# Design review: a minibinder against a DUF2240 family protein

The target is a DUF2240 family protein.

Target sequence: MDLRRTVAAPFRQRGVEELGESEFVAAIAMDRRWYSPAQAKRLLDVADGEGLIDRSDDAVAPTFDVGETSIPEEFSPGEDLLRDRSAFERVLDVLTDAGHEKREAVAGINQLQSDLGVTIEAAAVVYARRQGEPVTDVAERARSELAADE

Starting binder: SFESFKELLKKLLKKLLKLIKEVSEKNDIDDDEIKEQSKDLNIDDDDSDKDASKKVKKFLKKVKKKYSKLPNADEAVSFINDFFKFIDKYQ

The two are predicted to dock like this:
Amino acid sequence: MDLRRTVAAPFRQRGVEELGESEFVAAIAMDRRWYSPAQAKRLLDVADGEGLIDRSDDAVAPTFDVGETSIPEEFSPGEDLLRDRSAFERVLDVLTDAGHEKREAVAGINQLQSDLGVTIEAAAVVYARRQGEPVTDVAERARSELAADE
Amino acid sequence: SFESFKELLKKLLKKLLKLIKEVSEKNDIDDDEIKEQSKDLNIDDDDSDKDASKKVKKFLKKVKKKYSKLPNADEAVSFINDFFKFIDKYQ
């Protein structure tokens, strides 16, 4: 909810469906003063990772209907929106959204980690696949992010 | 449909001058020199983004030096610092 509102605001303010990246960052950081320029650029990365924007060349476009997004006049985002979710958290969200009980999923993942001798992230992906849940995109992102940290 | 980087710089300069006017009034000091220096930047269509950036950064340094120690200047100084960061990321 708050992430959608934060992303939607520059597009609604300008009445456009597309912005240059520098225009988006300026709107968030310099016009609204919600975030620093570095944090506003981080917002683009978070929004991209959540599937809320499409980025092409220097263009940024929302993937959702910004016109129907409710943005209260007093709205201001928190810095917690910029936190990157771990692969473990993403897999748990997939499982709970599909109706799996969180405590059972965590217990199953921990058991699988112990049984296979793998990282908690790998165990989470394997567990969700065994439950029949689609986690290919989450697994690919997790591998890419771990490689980039090195 | 996209504003040019130079148009964004001009918009941000206008916002800064408004903040500087408020600080100057609260401290009973004259901002005429800063206004004139802003007009003398003369950012036009013939400037490259790099040249425009250099002009603006030079101006920002002067304004920050003059205003950074004044009472009630925190918002203006914060804006200047973020303005530098914006230029560095998108010049």

All structures here are computational predictions, and each outcome comes from assessing the modelled interface, with nothing measured.

## Helices 1 and 4 against the target

The first design carries p.Asp82Ile in binder helix 4, where Asp82 rests against target Met30 and Pro37 and forms a salt bridge with target Arg33. It ranks worse than its parent, the starting binder. The variant has no reliable placement on the target, so its contacts are unknown, but isoleucine cannot pair with arginine, a likely cause.

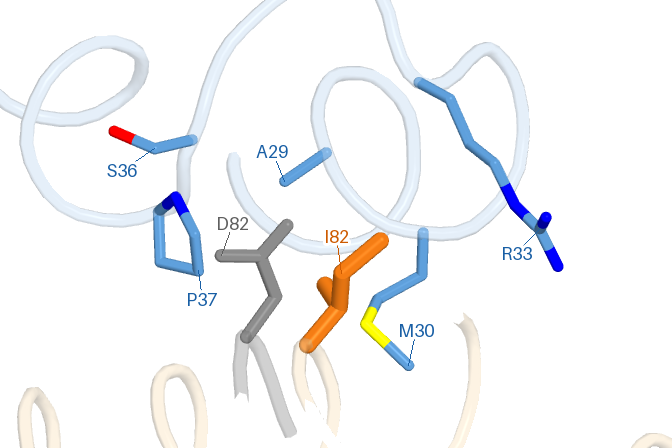
The p.Asp82Ile swap, with the old side chain in gray, the new one in orange, and target residues including Met30, Arg33 and Pro37 in blue. Dashes in these pictures mark polar contacts in a single prediction; some don't hold up in repeat predictions, and the text doesn't count them.

In binder helix 1, p.Leu8Lys replaces a leucine that lies against target Ser22 and Glu23. Predicted binding is far weaker, and the model settles on no convincing complex. Lysine might seem a natural partner for a glutamate, but this position probably needs nonpolar packing, and stripping water from a charged group is costly.

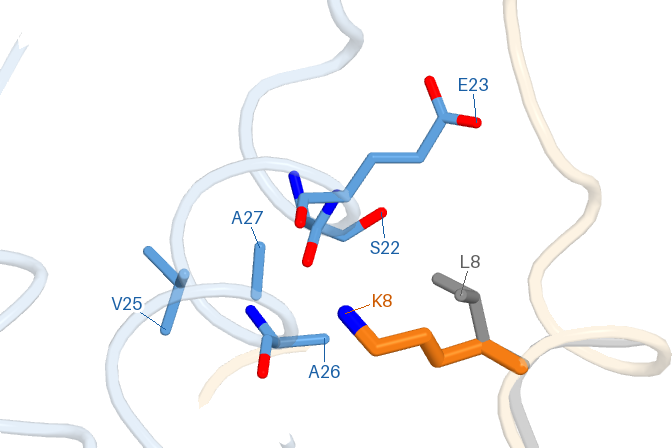
The p.Leu8Lys variant laid onto the parent's pose, near target Ser22, Glu23 and Ala26.

Back in helix 4, p.Phe79Asn removes a ring that contacts target Met30 and Arg33. The modelled interface deteriorates sharply, leaving the binder's position uncertain. A small polar amide presumably cannot replace the broad surface that phenylalanine offers these long side chains.

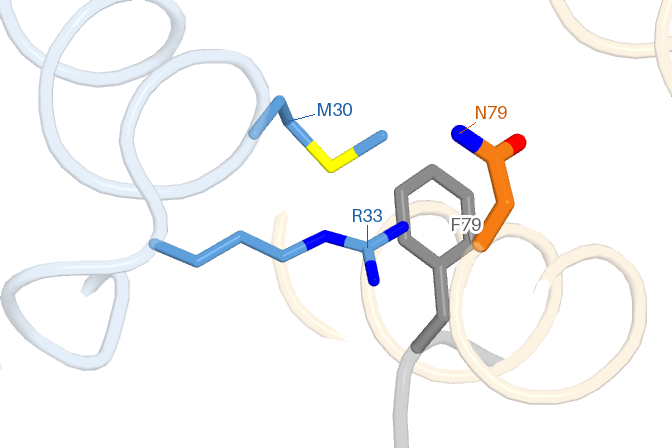
The p.Phe79Asn swap beside target Met30 and Arg33.

With p.Phe79Asp, the same ring on target Met30 and Arg33 gives way to a negative charge. This design ranks far worse and yields no dependable arrangement. Aspartate could in principle pair with the arginine, but both swaps at this position suggest that nonpolar bulk matters more.

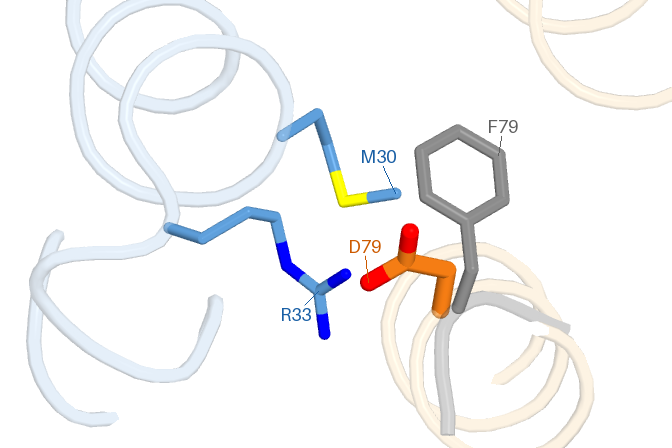
The p.Phe79Asp variant superimposed on the parent's pose, with target Met30 and Arg33.

The neighbouring swap, p.Ser78Glu, changes a binder serine that hydrogen bonds to target Arg33. The modelled interaction gets weaker. The prediction is too uncertain to show where the glutamate goes; it may be too long for a spot that suits a short hydroxyl, despite its complementary charge.

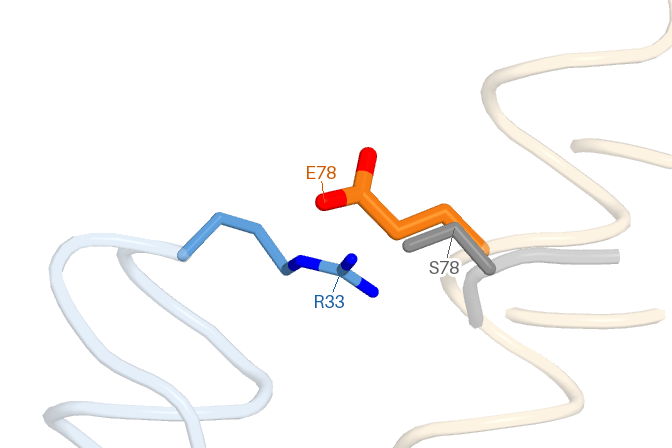
The p.Ser78Glu swap next to target Arg33.

## The N-terminal loop and the end of helix 4

At the binder's N-terminus, p.Ser1Arg replaces a loop residue that only grazes target Glu23. The ranking is essentially unchanged. Arginine finds no lasting partner on the target, so little appears to be gained or lost, and the starting binder remains the parent.

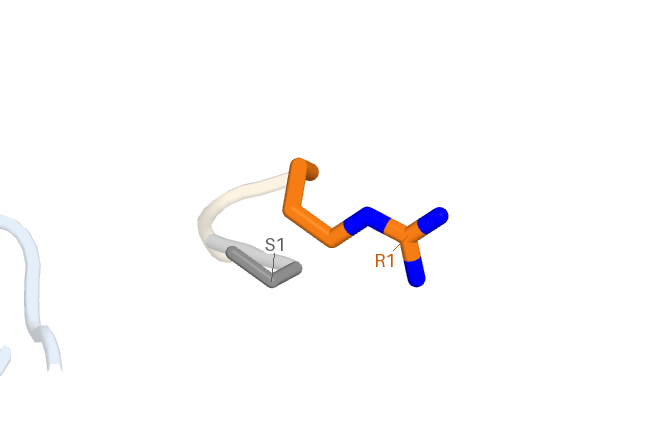
The p.Ser1Arg swap, with no target residue close enough to draw.

In helix 4, p.Lys85Gln alters a lysine that leans on target Pro37. The modelled interface improves greatly. Binder Gln85 keeps that contact, adds packing against target Ala38, and hydrogen bonds to target Ser36 and the Ala38 backbone. Its neutral amide can both donate and accept hydrogen bonds, which probably suits the start of this target helix, where backbone groups lack partners. This design becomes the parent.

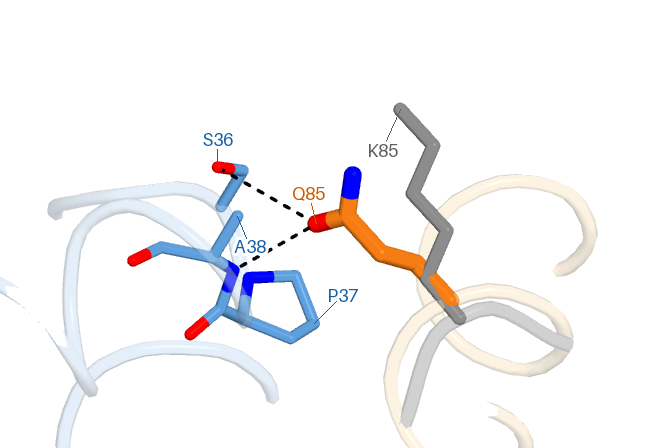
The p.Lys85Gln swap with target Ser36, Pro37 and Ala38.

The next design makes p.Phe2Ser in the binder's N-terminal loop, where the ring covers target Glu18, Leu19, Gly20 and Ala59. Predicted binding is weaker. Serine merely brushes target Glu23, while binder Leu8 trades its contact with target Glu23 for Ala26. Leaving the ring's patch uncovered is the likely cost.

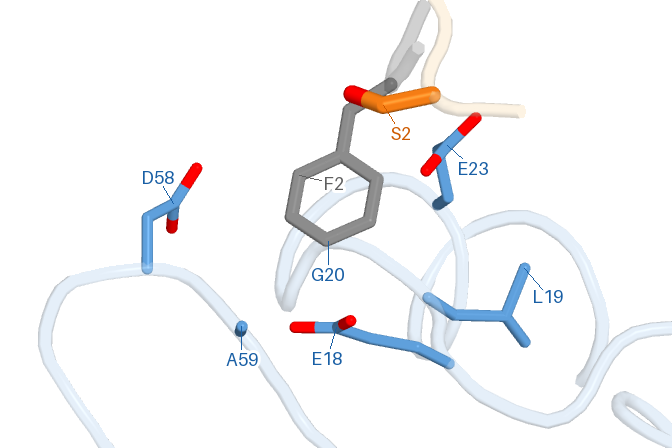
The p.Phe2Ser swap among target Glu18, Leu19, Gly20, Glu23 and Ala59.

Near the end of helix 4, p.Lys89Leu replaces a lysine that touches target Ala38 and Lys41 in the parent. The design ranks better. Binder Leu89 sits against target Pro37 and Lys41, plausibly giving the proline ring a nonpolar neighbour while removing a positive charge near the target lysine. The new parent carries p.Lys85Gln + p.Lys89Leu.

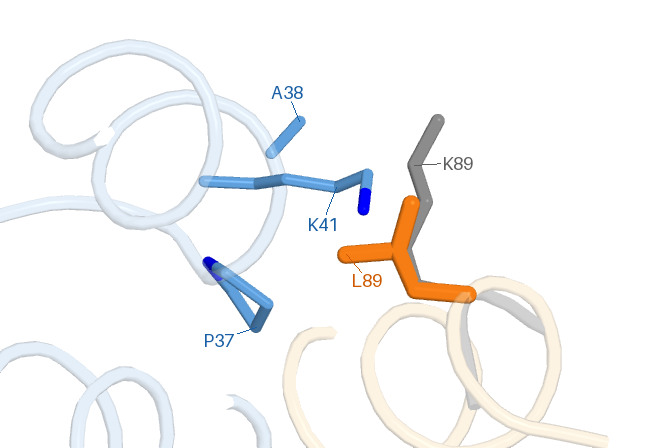
The p.Lys89Leu swap facing target Pro37, Ala38 and Lys41.

One helical turn back, p.Gln85Ile changes the glutamine, which in this parent contacts target Pro37 and Ala38 and hydrogen bonds to the Ala38 backbone. The modelled interface deteriorates. Isoleucine retains only the proline contact, supporting the idea that this position benefits from a polar tip. Binder Gln85 stays.

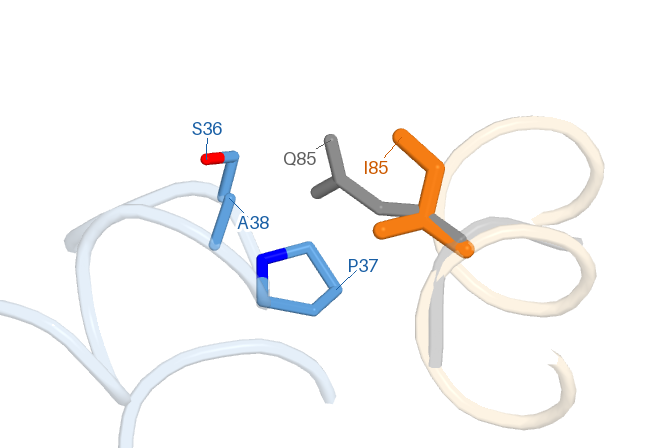
The p.Gln85Ile swap beside target Ser36, Pro37 and Ala38.

## The central patch and its rim

In binder helix 1, p.Lys15Glu reverses the charge of a residue that forms a salt bridge with target Asp31. Predicted binding stays about level. The glutamate makes no consistent target contact, and binder Phe2 picks up a contact with target Glu23. The salt bridge apparently contributes little, as is common for pairs exposed to water. The swap is not kept.

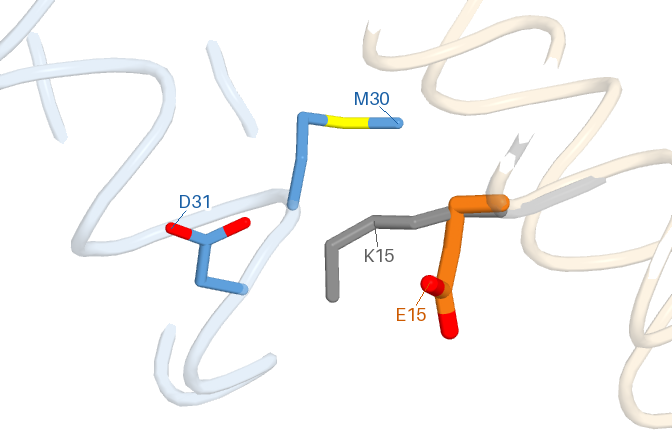
The p.Lys15Glu swap near target Met30 and Asp31.

The swap p.Phe86Val acts on a helix 4 ring nestled among target Ser22, Val25, Ala26 and Pro37. The modelled interaction gets much weaker, and no trustworthy binding geometry emerges. Valine is nonpolar too, but probably too short to span this surface.

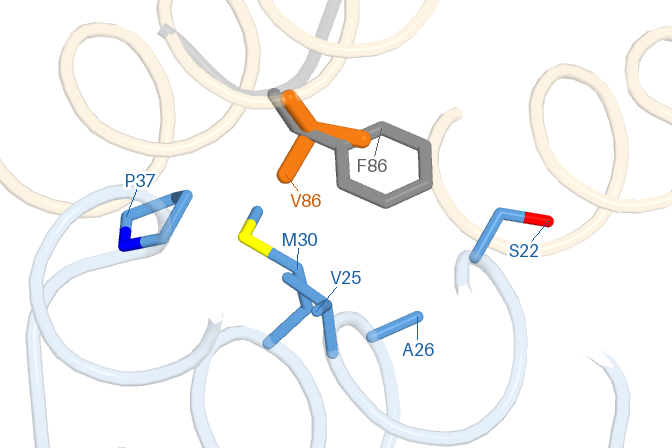
The p.Phe86Val variant placed on the parent's pose, with target Ser22, Val25, Ala26 and Pro37.

With p.Phe86Gln, a flexible polar side chain replaces the ring on that same target patch. This design ranks far worse than the parent, and its contacts cannot be assigned with confidence. Taken with the valine result, it suggests that the site needs both size and nonpolar character.

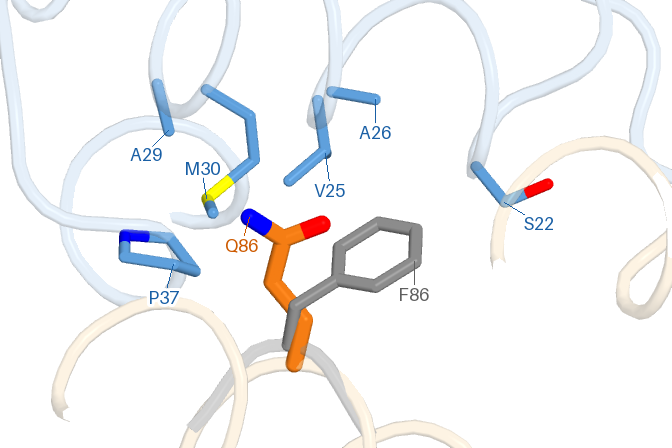
The p.Phe86Gln variant overlaid on the parent's pose, near target Ser22, Val25, Ala26 and Pro37.

Also in helix 4, p.Asp82Met replaces the aspartate that pairs with target Arg33 and touches target Met30 and Pro37. Predicted binding is weaker. Methionine contacts target Met30, Ser36 and Pro37, but the salt bridge is gone. Binder Ser78 also loses its hydrogen bond to target Arg33, and binder Gln85 loses both its packing and its backbone hydrogen bond at target Ala38. As with isoleucine, nonpolar surface seems a poor substitute for a charge pair that may steady the neighbouring contacts.

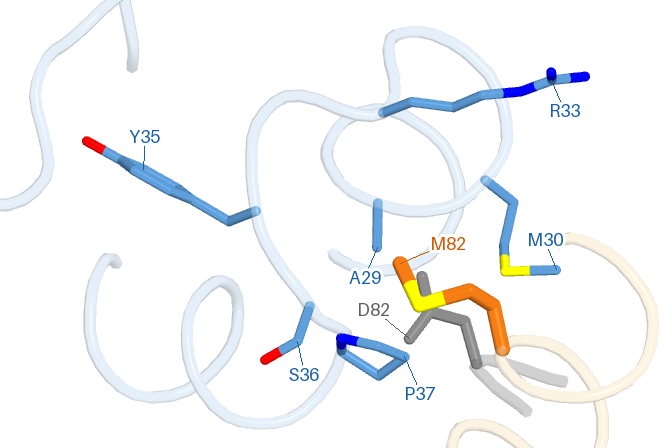
The p.Asp82Met swap with target Met30, Arg33, Ser36 and Pro37.

In the N-terminal loop, p.Glu3Gln neutralizes a binder glutamate that touches target Glu23 and shares a backbone hydrogen bond with it, bringing like charges close. The ranking hardly moves, and the parent is retained. Glutamine preserves both the packing and the hydrogen bond, so the repulsion it relieves is probably minor.

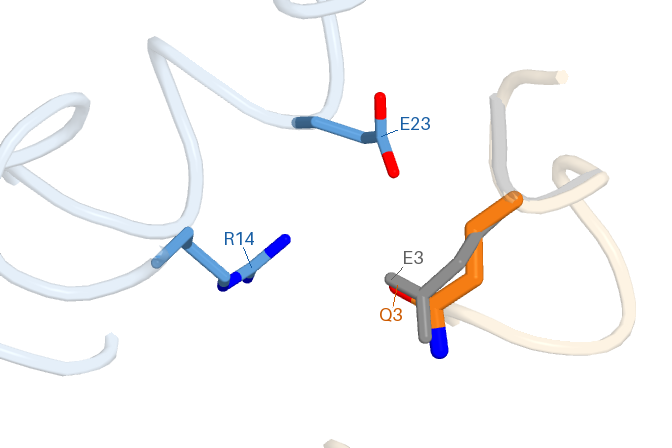
The p.Glu3Gln swap alongside target Arg14 and Glu23.

Within helix 1, p.Leu12Pro changes a leucine that rests on target Met30. The modelled interface deteriorates. Proline still touches that methionine, but binder Asp82 loses target Met30 and gains target Ser36, while the salt bridge to target Asp31 passes from binder Lys15 to Lys11. Proline lacks the backbone hydrogen bond donor a helix uses, so local distortion may explain these shifts.

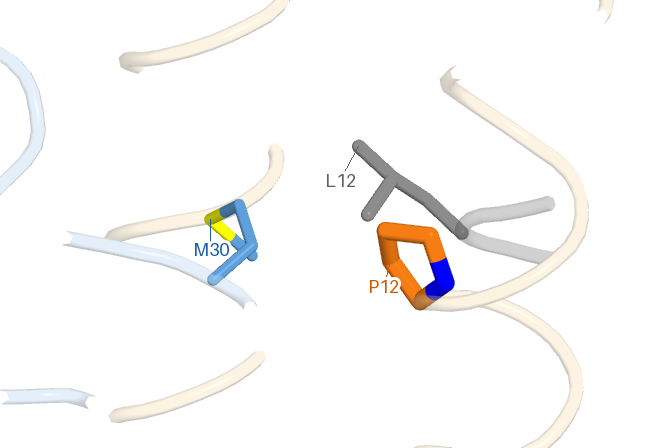
The p.Leu12Pro swap against target Met30.

## The interface as a whole

The best design is p.Lys85Gln + p.Lys89Leu. It ranks far better than the starting binder, and its interface is predicted with confidence.

Final binder: SFESFKELLKKLLKKLLKLIKEVSEKNDIDDDEIKEQSKDLNIDDDDSDKDASKKVKKFLKKVKKKYSKLPNADEAVSFINDFFQFIDLYQ

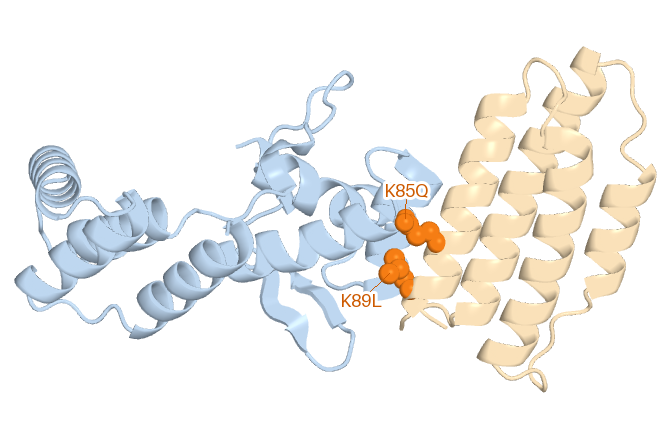
The whole complex, with the target in pale blue, the binder in pale orange and the side chains of p.Lys85Gln + p.Lys89Leu as orange spheres.

The predictions favor large nonpolar side chains along the target helix bearing Ser22 and Met30, above all binder Phe79, Phe86 and Leu8, with binder Phe2 covering the adjoining loop. Binder Phe83 and Tyr90 also contact this helix, though no swap tests them. Target Arg33 appears best served by short polar partners, binder Ser78 and Asp82. Around target Pro37, the models prefer a hydrogen-bonding amide at binder position 85 and leucine at 89.

Binder positions 1, 3 and 15 tolerate the swaps tried, with no clear gain. The predictions argue against shrinking the aromatic residues at 2, 79 and 86, making 82 or 85 nonpolar, putting proline into helix 1, or giving up an existing contact simply to place an opposite charge near a charged target residue.